# A nanobody on the helices of VapC

Let's begin with one acidic residue. Near the end of a helix on our target sits an aspartate, and the starting binder reaches it with three different side chains from a single loop. Much of this talk happens around that aspartate and the greasier helical surface beside it.

The target is Ribonuclease VapC from Chitinophagaceae. VapC proteins are best known as the toxin halves of bacterial toxin-antitoxin pairs. The binder is a nanobody, a single antibody domain that makes contact mainly through three loops, CDR1, CDR2 and CDR3.

Everything here, structures and outcomes alike, is a model's prediction; none of it was measured at the bench.

Target sequence: MSGSKFLADTNILLYILDANEAVRPFLEDELYVSEISVIELLGLKGITQKQSAIRQALLDTCTIVYLNEAIRSLAISMKQQKVIKVPDAIIAASALQMGLPLLTADKGFKKIQQLPLLLIEP

Starting binder, our first reference: QVQLVESGGGLVQTGDSLRLSCAASGRTSSILAMGWFRQAPGKERELVAAISWSGRFIYYADFAKGRFTISRDNAKNMLYLRMSSLKPEDTAVYYCAAVVLSKDGGGLLDFKYWGQGTQVTVSS

Modelled complex:
């Protein structure tokens, strides 16, 4: 799997932090993450400085996908057509825009047409 | 496995500078981040500074900002802490530590690899 590229949702990053066995096969792959996931991971209420340093070091190994006009347009279209929350819409739109499969444990993303999914069971 | 060895501690006077070094060996390609911690007598060990393996992320505790500089030399597998304007309150044992990302599993990502510590004593 070396050299594979995936966009990971926030829960995948949390599983990595918890050393969950389900994510172990992907630890040497190139992971992309939405800036939404950066906010969710670092924006933890009561986060300690040690937790923040570890989480930032993990994010440093990832490629961050920033919101742009193309991603915004895709996310808007998804919300018009599906019951989907804004963070999930941006994450799914980011994966589509980058041409990457979405690595997730959330079966709810199956509703997004044209979105390749790599589903794991933690 | 990663081994860490600190050096550079000693007795200095208030206002002096001191540079701590940490040599990393073993499976250093697995290191995600390194940091310096310190522990004064009767106190809990506290994070002083941390740096990601790439060097793109650097953290400093509030007491260290403006006085301490963390850096890495990737070619030599060395971590440094340059301390300036030292105060008696900086007196502590300083530890080098590493976070390792491992395919073997194991518990929560944390600073799990530690050096033996090097004593820094700052006299009035």
């Amino acid at each position: 799997m070396s050299g594979s590229k995936f966009l990971a949702d926030t829960n995948i990053l949390l599983y990595i932090l918890d050393a969950n066995e389900a994510v172990r096969p992907f630890l040497e792959d190139e992971l992309y993450v939405s800036e939404i996931s950066v906010i969710e991971l670092l924006g933890l209420k009561g986060i300690t400085q040690k937790q923040s340093a570890i989480r930032q070091a993990l994010l440093d190994t990832c490629t961050i996908v920033y919101l742009n006009e193309a991603i915004r347009s895709l996310a808007i279209s998804m919300k018009q057509q599906k019951v989907i929350k804004v963070p999930d819409a941006i994450i799914a739109a980011s994966a589509l825009q980058m041409g990457l499969p979405l690595l997730t444990a959330d079966k709810g993303f199956k509703k997004i047409q044209q979105l390749p999914l790599l589903l794991i069971e933690p | 496995q990663v081994q860490l060895v600190e050096s550079g501690g000693g007795l200095v006077q208030t206002g002096d500078s001191l540079r701590l070094s940490c040599a990393a060996s073993g499976r250093t390609s697995s290191i995600l981040a390194m940091g310096w911690f310190r522990q004064a007598p009767g106190k809990e060990r506290e994070l002083v500074a941390a740096i990601s393996w790439s060097g793109r992320f650097i953290y400093y505790a509030d007491f260290a900002k403006g006085r301490f500089t963390i850096s890495r030399d990737n070619a030599k597998n060395m971590l440094y802490l340059r301390m300036s304007s030292l105060k008696p309150e900086d007196t502590a044992v300083y530890y080098c530590a590493a976070v390792v990302l491992s395919k073997d599993g194991g518990g929560l990502l944390d600073f799990k690899y530690w050096g033996q510590g090097t004593q820094v004593t700052v006299s009035s």

Residues are counted straight along each chain, not by an antibody numbering scheme.

The aspartate is the target's Asp60. In the starting model, the binder's Ser52, Ser54 and Arg56, all in CDR2, hydrogen-bond to it, and Arg56 adds a salt bridge. Nearby, CDR2's Phe57 packs on the target's Ala53 and Gln56, while Tyr59 meets Gln49. CDR1 gives Leu32. CDR3 brings Leu109 and Phe111 to nonpolar surface, and two charged residues, Lys103 and Asp110, to target residues of opposite charge.

Each candidate below is compared with the reference, the best design so far.

## L32S

The first mutation is in CDR1. The binder's Leu32 packs on the target's Ala57 and Leu58, and serine replaces it.

L32S in the binder is predicted to weaken binding to the target, and by a wide margin. The reference stays.

The model finds no placement for this candidate that we can trust, so there are no new contacts to read. A likely reason is that serine, small and polar, is a poor substitute for leucine against nonpolar neighbors.

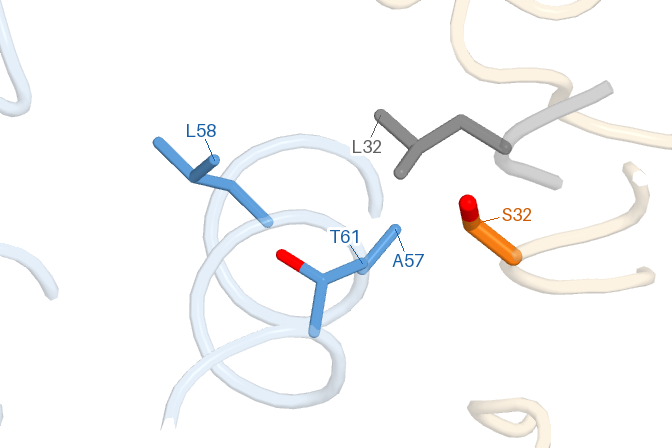
L32S in close-up, with the old side chain in gray, the new one in orange and the target's Ala57, Leu58 and Thr61 in blue. The close-ups each come from a single predicted structure, whose polar contacts are dashed; a bond that most other predictions lack is treated as absent in the text.

## D104W

Now CDR3. The binder's Asp104 touches the target's Arg24 through a backbone hydrogen bond, so its side chain isn't making that contact. Tryptophan goes in.

Note on D104W: predicted binding stays put. The reference is unchanged.

The new Trp104 only grazes the target's Glu21 and Arg24. A big aromatic ring probably adds little when it finds so little surface to cover.

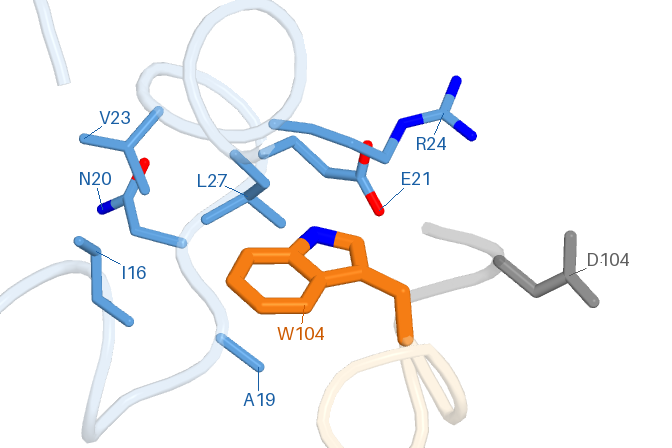
D104W in close-up, with the target's Ile16, Ala19, Asn20, Glu21, Val23, Arg24 and Leu27.

## D110G

Further along CDR3, the binder's Asp110 forms a salt bridge with the target's Lys50. Glycine removes the side chain altogether.

The complex between the target and the D110G variant is predicted to bind less tightly than the reference, which we keep.

No reliable placement emerges, so the new contacts are unknown. Losing the charge pair with Lys50 may be part of the cost.

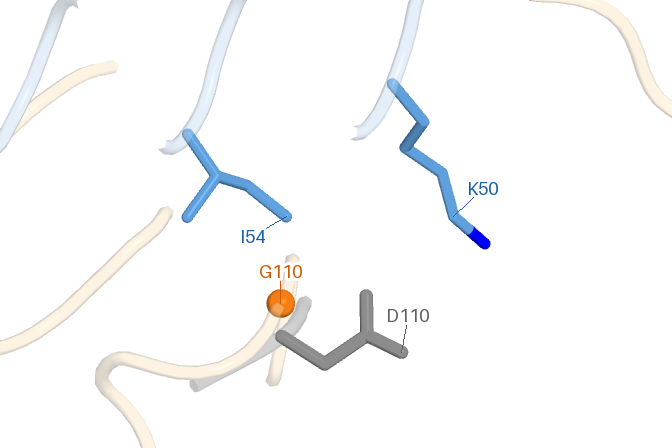
D110G in close-up, with the target's Lys50 and Ile54.

## F57L

Back to CDR2, where the binder's Phe57 packs on the target's Ala53 and Gln56. Leucine keeps the position nonpolar but gives up the ring.

F57L likely disfavors complex formation, and the predicted loss is large. The reference stays.

The model can't settle where this candidate sits. Leucine is still a nonpolar side chain, and the contacts don't explain so steep a drop.

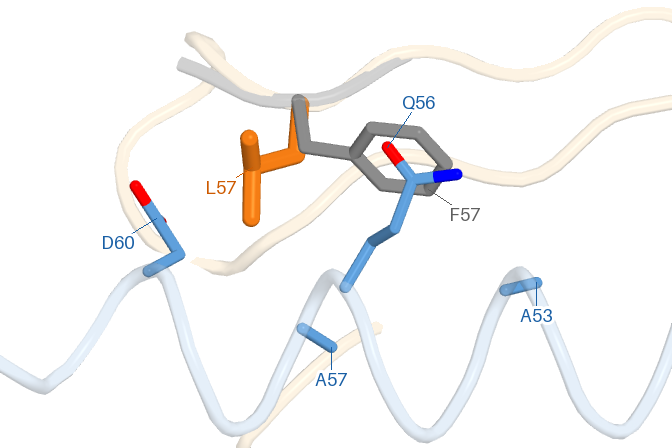
F57L in close-up, the variant laid onto the earlier design's pose, with the target's Ala53, Gln56, Ala57 and Asp60.

## D110T

We return to the binder's Asp110 and its salt bridge with the target's Lys50. This time threonine takes the place: a side chain remains, but without the charge.

D110T in the binder is predicted to weaken binding to the target. The reference holds.

Again there is no dependable pose. Like glycine, threonine can't pair its charge with Lys50, because it has none, and that may contribute.

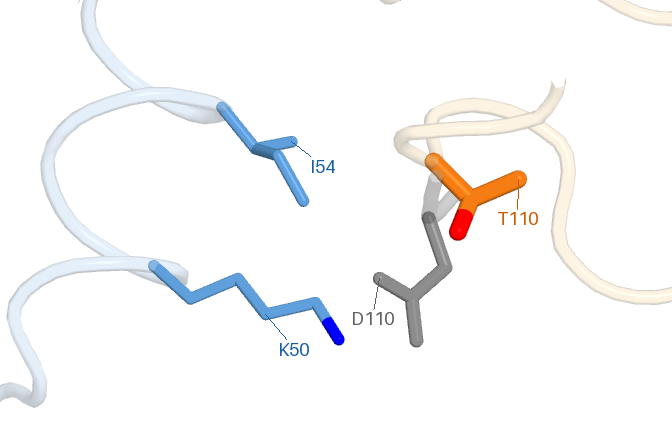
D110T in close-up, with the target's Lys50 and Ile54.

## R56A

Here is the closest partner of our opening aspartate. The binder's Arg56 packs on the target's Asp60, forms a salt bridge with it and hydrogen-bonds to its backbone. Alanine cuts the side chain down to a stub.

Note on R56A: predicted binding goes down, a long way. The reference is kept.

The candidate has no trustworthy placement. Alanine has neither the charge nor the reach of arginine, which probably matters beside an acidic residue.

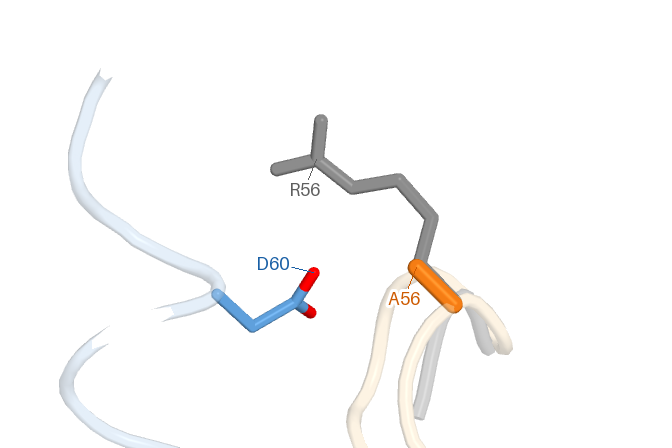
R56A in close-up, the variant laid onto the earlier design's pose, with the target's Asp60.

## S52A

The binder's Ser52 hydrogen-bonds to the target's Asp60 and packs on it and on Ala57. Alanine is almost the same size, minus the hydroxyl.

The complex between the target and the S52A variant is predicted to bind far less tightly than the reference, which remains in place.

The model offers no firm pose. Alanine's side chain can't hydrogen-bond, but whether that alone accounts for such a large fall is unclear.

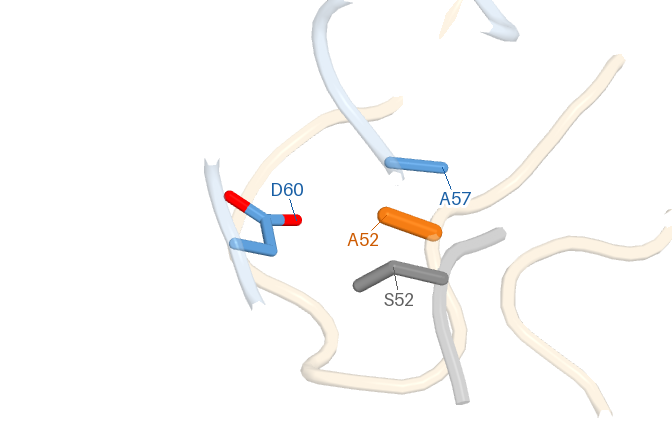
S52A in close-up, with the target's Ala57 and Asp60.

## R56Y

What if arginine's place goes to something large? The binder's Arg56, with its salt bridge, hydrogen bond and packing at the target's Asp60, becomes tyrosine.

R56Y likely disfavors complex formation, again with a large predicted loss. The reference stays.

No pose can be relied on here either. Tyrosine has bulk and a hydroxyl but normally no positive charge, so the missing charge is a reasonable suspect for both mutations at this position.

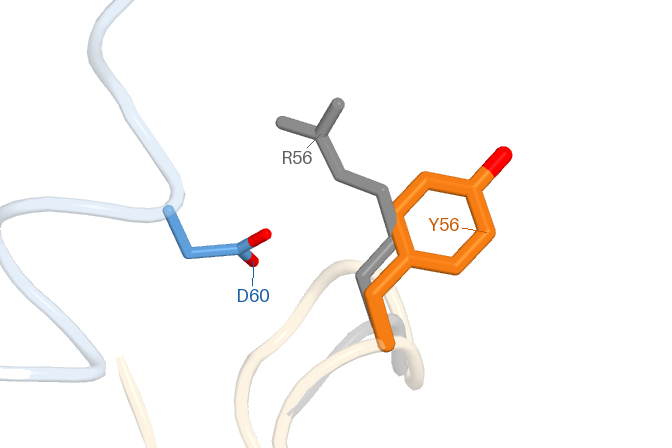
R56Y in close-up, the variant laid onto the earlier design's pose, with the target's Asp60.

## F57V

The binder's Phe57, packed on the target's Ala53 and Gln56, now becomes valine, which is smaller still than leucine.

F57V in the binder is predicted to leave binding to the target about as it is. We don't carry it forward.

Val57 itself has no lasting contact with the target. Its neighbor Ile58 now packs on Ala53 and Gln56, while Arg56 loses its hydrogen bond to the backbone of Asp60. Ile58 may be compensating, though that doesn't tell us why leucine fares so differently.

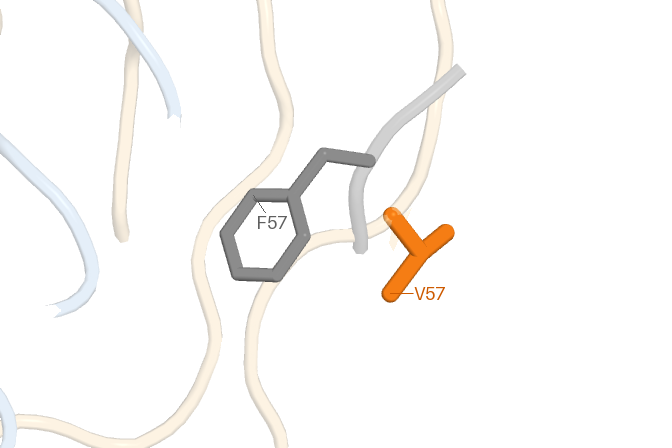
F57V in close-up, the old binder laid onto the new pose, with no target residue close enough to be drawn.

## L101I

In CDR3, the binder's Leu101 has only light contact with the target's Ile16 and Leu27. Isoleucine is the same size and equally nonpolar.

Note on L101I: predicted binding stays put. The reference doesn't change.

Ile101 keeps a faint touch on Leu27. A near-identical side chain at the margin of the interface would be expected to change little.

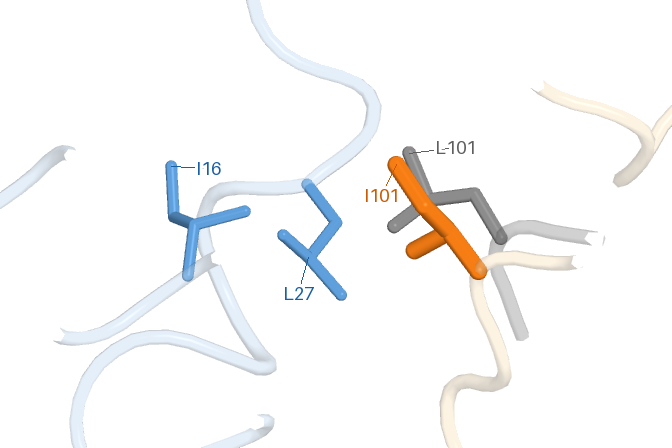
L101I in close-up, with the target's Ile16 and Leu27.

## K103W

The binder's Lys103 packs on the target's Glu28 and forms a salt bridge with it. Tryptophan trades that charge for a broad aromatic surface.

The complex between the target and the K103W variant is predicted to bind more tightly than the reference. K103W is carried forward and becomes the new reference.

Trp103 packs on Ile16, Ala19, Asn20, Val23, Arg24 and Leu27. The likely gain is broad, largely nonpolar packing in place of a single charged partner.

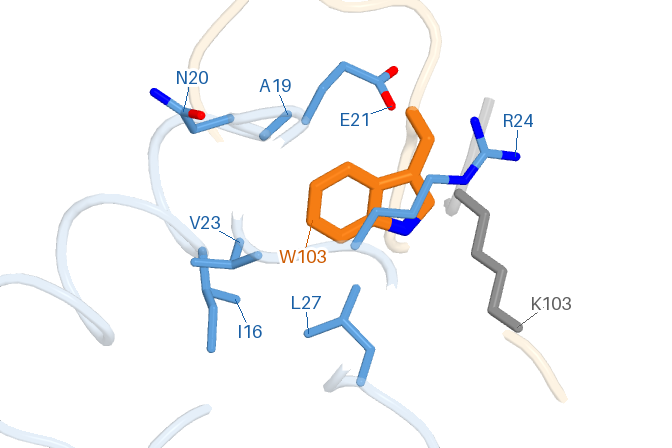
K103W in close-up, the old binder laid onto the new pose, with the target's Ile16, Ala19, Asn20, Glu21, Val23, Arg24 and Leu27.

## W103E

We stay at this position. The binder's Trp103, with the six target neighbors just listed, is replaced by glutamate.

W103E likely disfavors complex formation, with a large predicted loss. The reference keeps its tryptophan.

The pose is too uncertain to read. Glutamate lacks the aromatic surface and brings a negative charge to a region that already holds the target's Glu21 and Glu28; either could hurt.

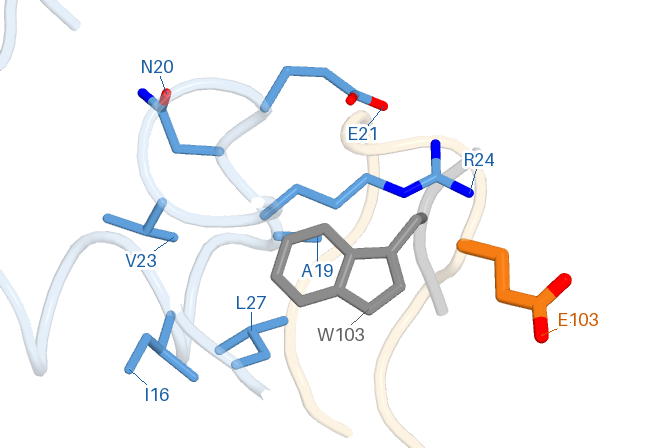
W103E in close-up, the variant laid onto the earlier design's pose, with the target's Ile16, Ala19, Asn20, Glu21, Val23, Arg24 and Leu27.

## S52G

The binder's Ser52 still hydrogen-bonds to the target's Asp60 and packs on Asp60 and Ala57. Glycine removes its side chain entirely.

S52G in the binder is predicted to leave binding to the target much as it is. The reference stays.

Gly52 holds no steady contact, but Phe57 now packs on Ala57 and Trp103 on Glu21. Those additions may offset the loss. The contacts don't settle why alanine did so badly; that candidate was also built without Trp103.

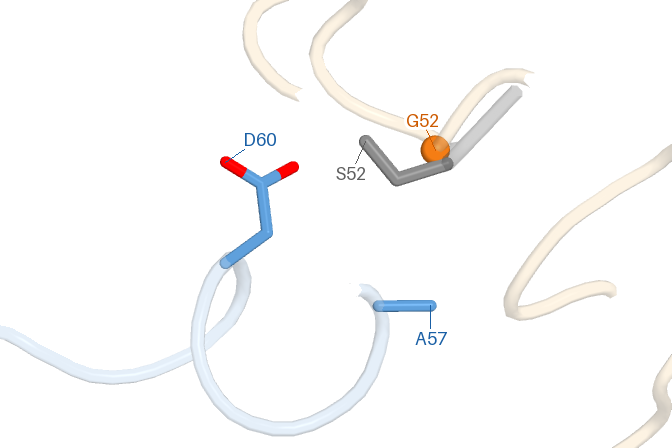
S52G in close-up, with the target's Ala57 and Asp60.

## D110H

The binder's Asp110 still has its salt bridge with the target's Lys50. Histidine now replaces it, in the design that carries Trp103.

Note on D110H: predicted binding goes up. This candidate becomes the reference.

His110 barely reaches Ile54, but the whole pose shifts. Leu32 now packs on Thr61, Leu47 on Gln49, and Trp53 makes a backbone hydrogen bond to Asp60. In exchange, Ser52 loses Ala57, Trp103 loses Val23 and Leu108 loses Asp18. The gain may come from this rearrangement, since histidine's own contacts don't explain it.

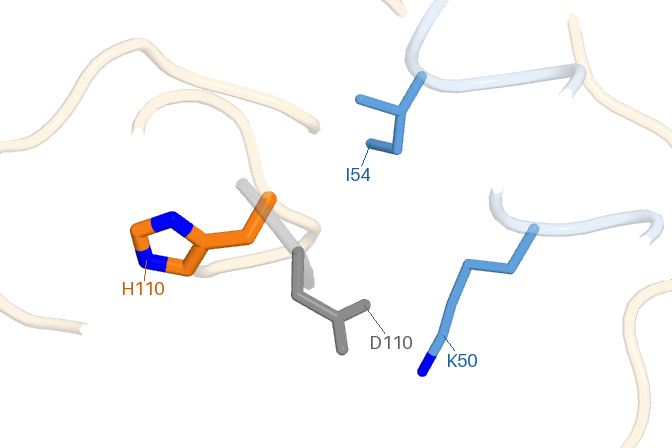
D110H in close-up, with the target's Lys50 and Ile54.

## Y59L

In the shifted pose, the binder's Tyr59 packs on the target's Gln49 and Ser52. Leucine is smaller and has no hydroxyl.

The complex between the target and the Y59L variant is predicted to bind more tightly than the reference. Y59L is carried forward too.

Leu59 keeps Gln49 but not Ser52. Elsewhere, Ala33 gains packing on Ala57 and Phe37 loses Lys50. That is roughly an even trade, so the contacts don't explain the improvement.

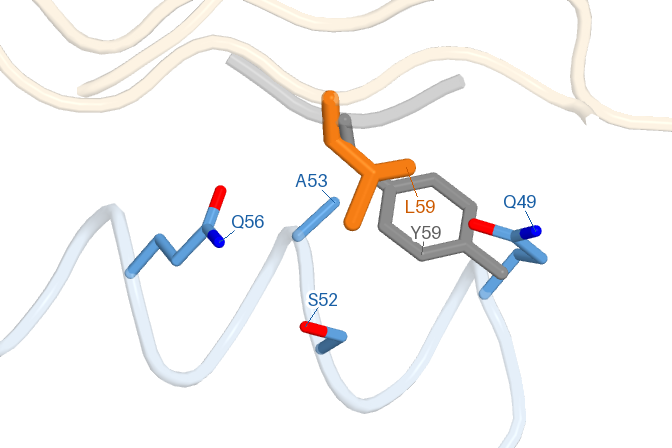
Y59L in close-up, with the target's Gln49, Ser52, Ala53 and Gln56.

## I58F

Next door, the binder's Ile58 lightly touches the target's Gln56. Phenylalanine offers more surface.

I58F likely leaves complex formation unaffected, by the model's prediction. The reference stays.

Phe58 has the same light touch on Gln56. The extra size probably doesn't help because it finds no new partner.

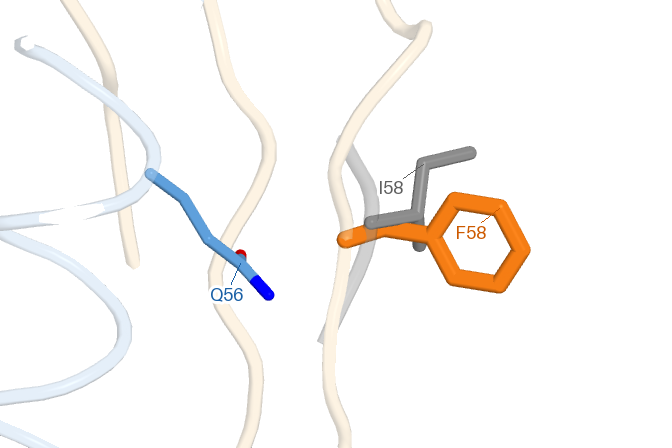
I58F in close-up, with the target's Gln56.

## F57Y

In the current reference, the binder's Phe57 packs on the target's Gln56, Leu59 and Asp60. Tyrosine keeps the ring and adds a hydroxyl.

F57Y in the binder is predicted to leave binding to the target about as it is. The reference is not replaced.

Tyr57 packs on the same three residues, though Arg56 loses its hydrogen bond to the backbone of Asp60. Keeping the aromatic ring probably preserves the packing.

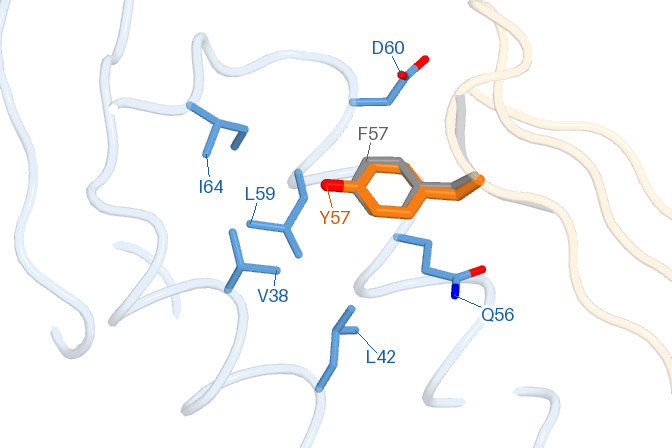
F57Y in close-up, with the target's Val38, Leu42, Gln56, Leu59, Asp60 and Ile64.

## The design we end with

The overall best is the reference carrying K103W/D110H/Y59L. Its predicted binding is far better than the starting design's, and its modelled interface is confident.

Final binder: QVQLVESGGGLVQTGDSLRLSCAASGRTSSILAMGWFRQAPGKERELVAAISWSGRFILYADFAKGRFTISRDNAKNMLYLRMSSLKPEDTAVYYCAAVVLSWDGGGLLHFKYWGQGTQVTVSS

Asp60 is still at the center. Arg56 keeps its salt bridge and hydrogen-bonds to the backbone of Leu59, Asp60 and Cys62, while Ser52, Ser54 and the backbone of Trp53 also hydrogen-bond to Asp60. On the nonpolar side, Trp103 and Leu108 share Ala19 and Leu27, Leu109 packs on Ala57 and Leu58, and Phe111 covers Lys50, Ala53 and Ile54.

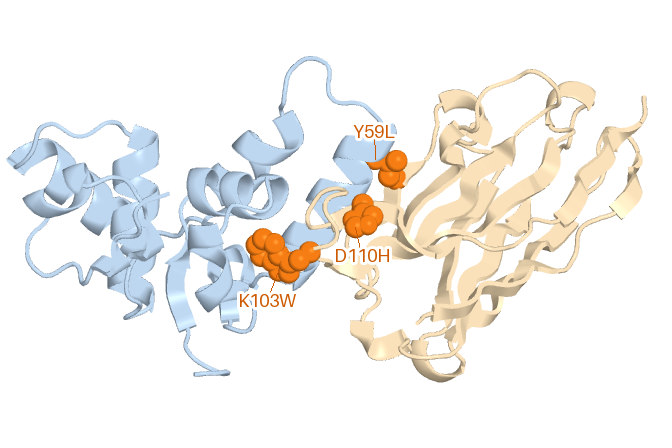
The whole final complex, with the target in pale blue, the binder in pale orange and the side chains that differ from the start as orange spheres.

## What this target wants from a binder

The predictions favor a binder that answers Asp60 with positive charge and covers the neighboring helices with nonpolar surface.

For the charge, keep arginine at binder position 56: alanine and tyrosine both bring large predicted losses. Position 52 is less clear. Serine works and glycine is tolerated beside Trp103, yet alanine, tried before that change, does badly.

For the nonpolar surface, the predictions favor tryptophan at position 103, over lysine and far over glutamate. Leucine suits position 32, where serine costs a great deal. At 57, phenylalanine and tyrosine look equivalent; valine was tolerated in the starting design but leucine was not, so size alone is no guide.

Position 110 depends on its surroundings. Glycine and threonine weaken the starting design, while histidine helps once Trp103 is present, so the salt bridge with Lys50 is not indispensable. At 59, leucine is favored over tyrosine, for reasons the contacts don't show. Positions 58, 101 and 104 tolerated the one swap each received, and are poor places to expect large gains from similar changes.

What to avoid, then, is losing the positive charge facing Asp60, putting a small polar residue at 32, or placing an acid at 103. These remain predictions, and whether the final design really binds is unknown.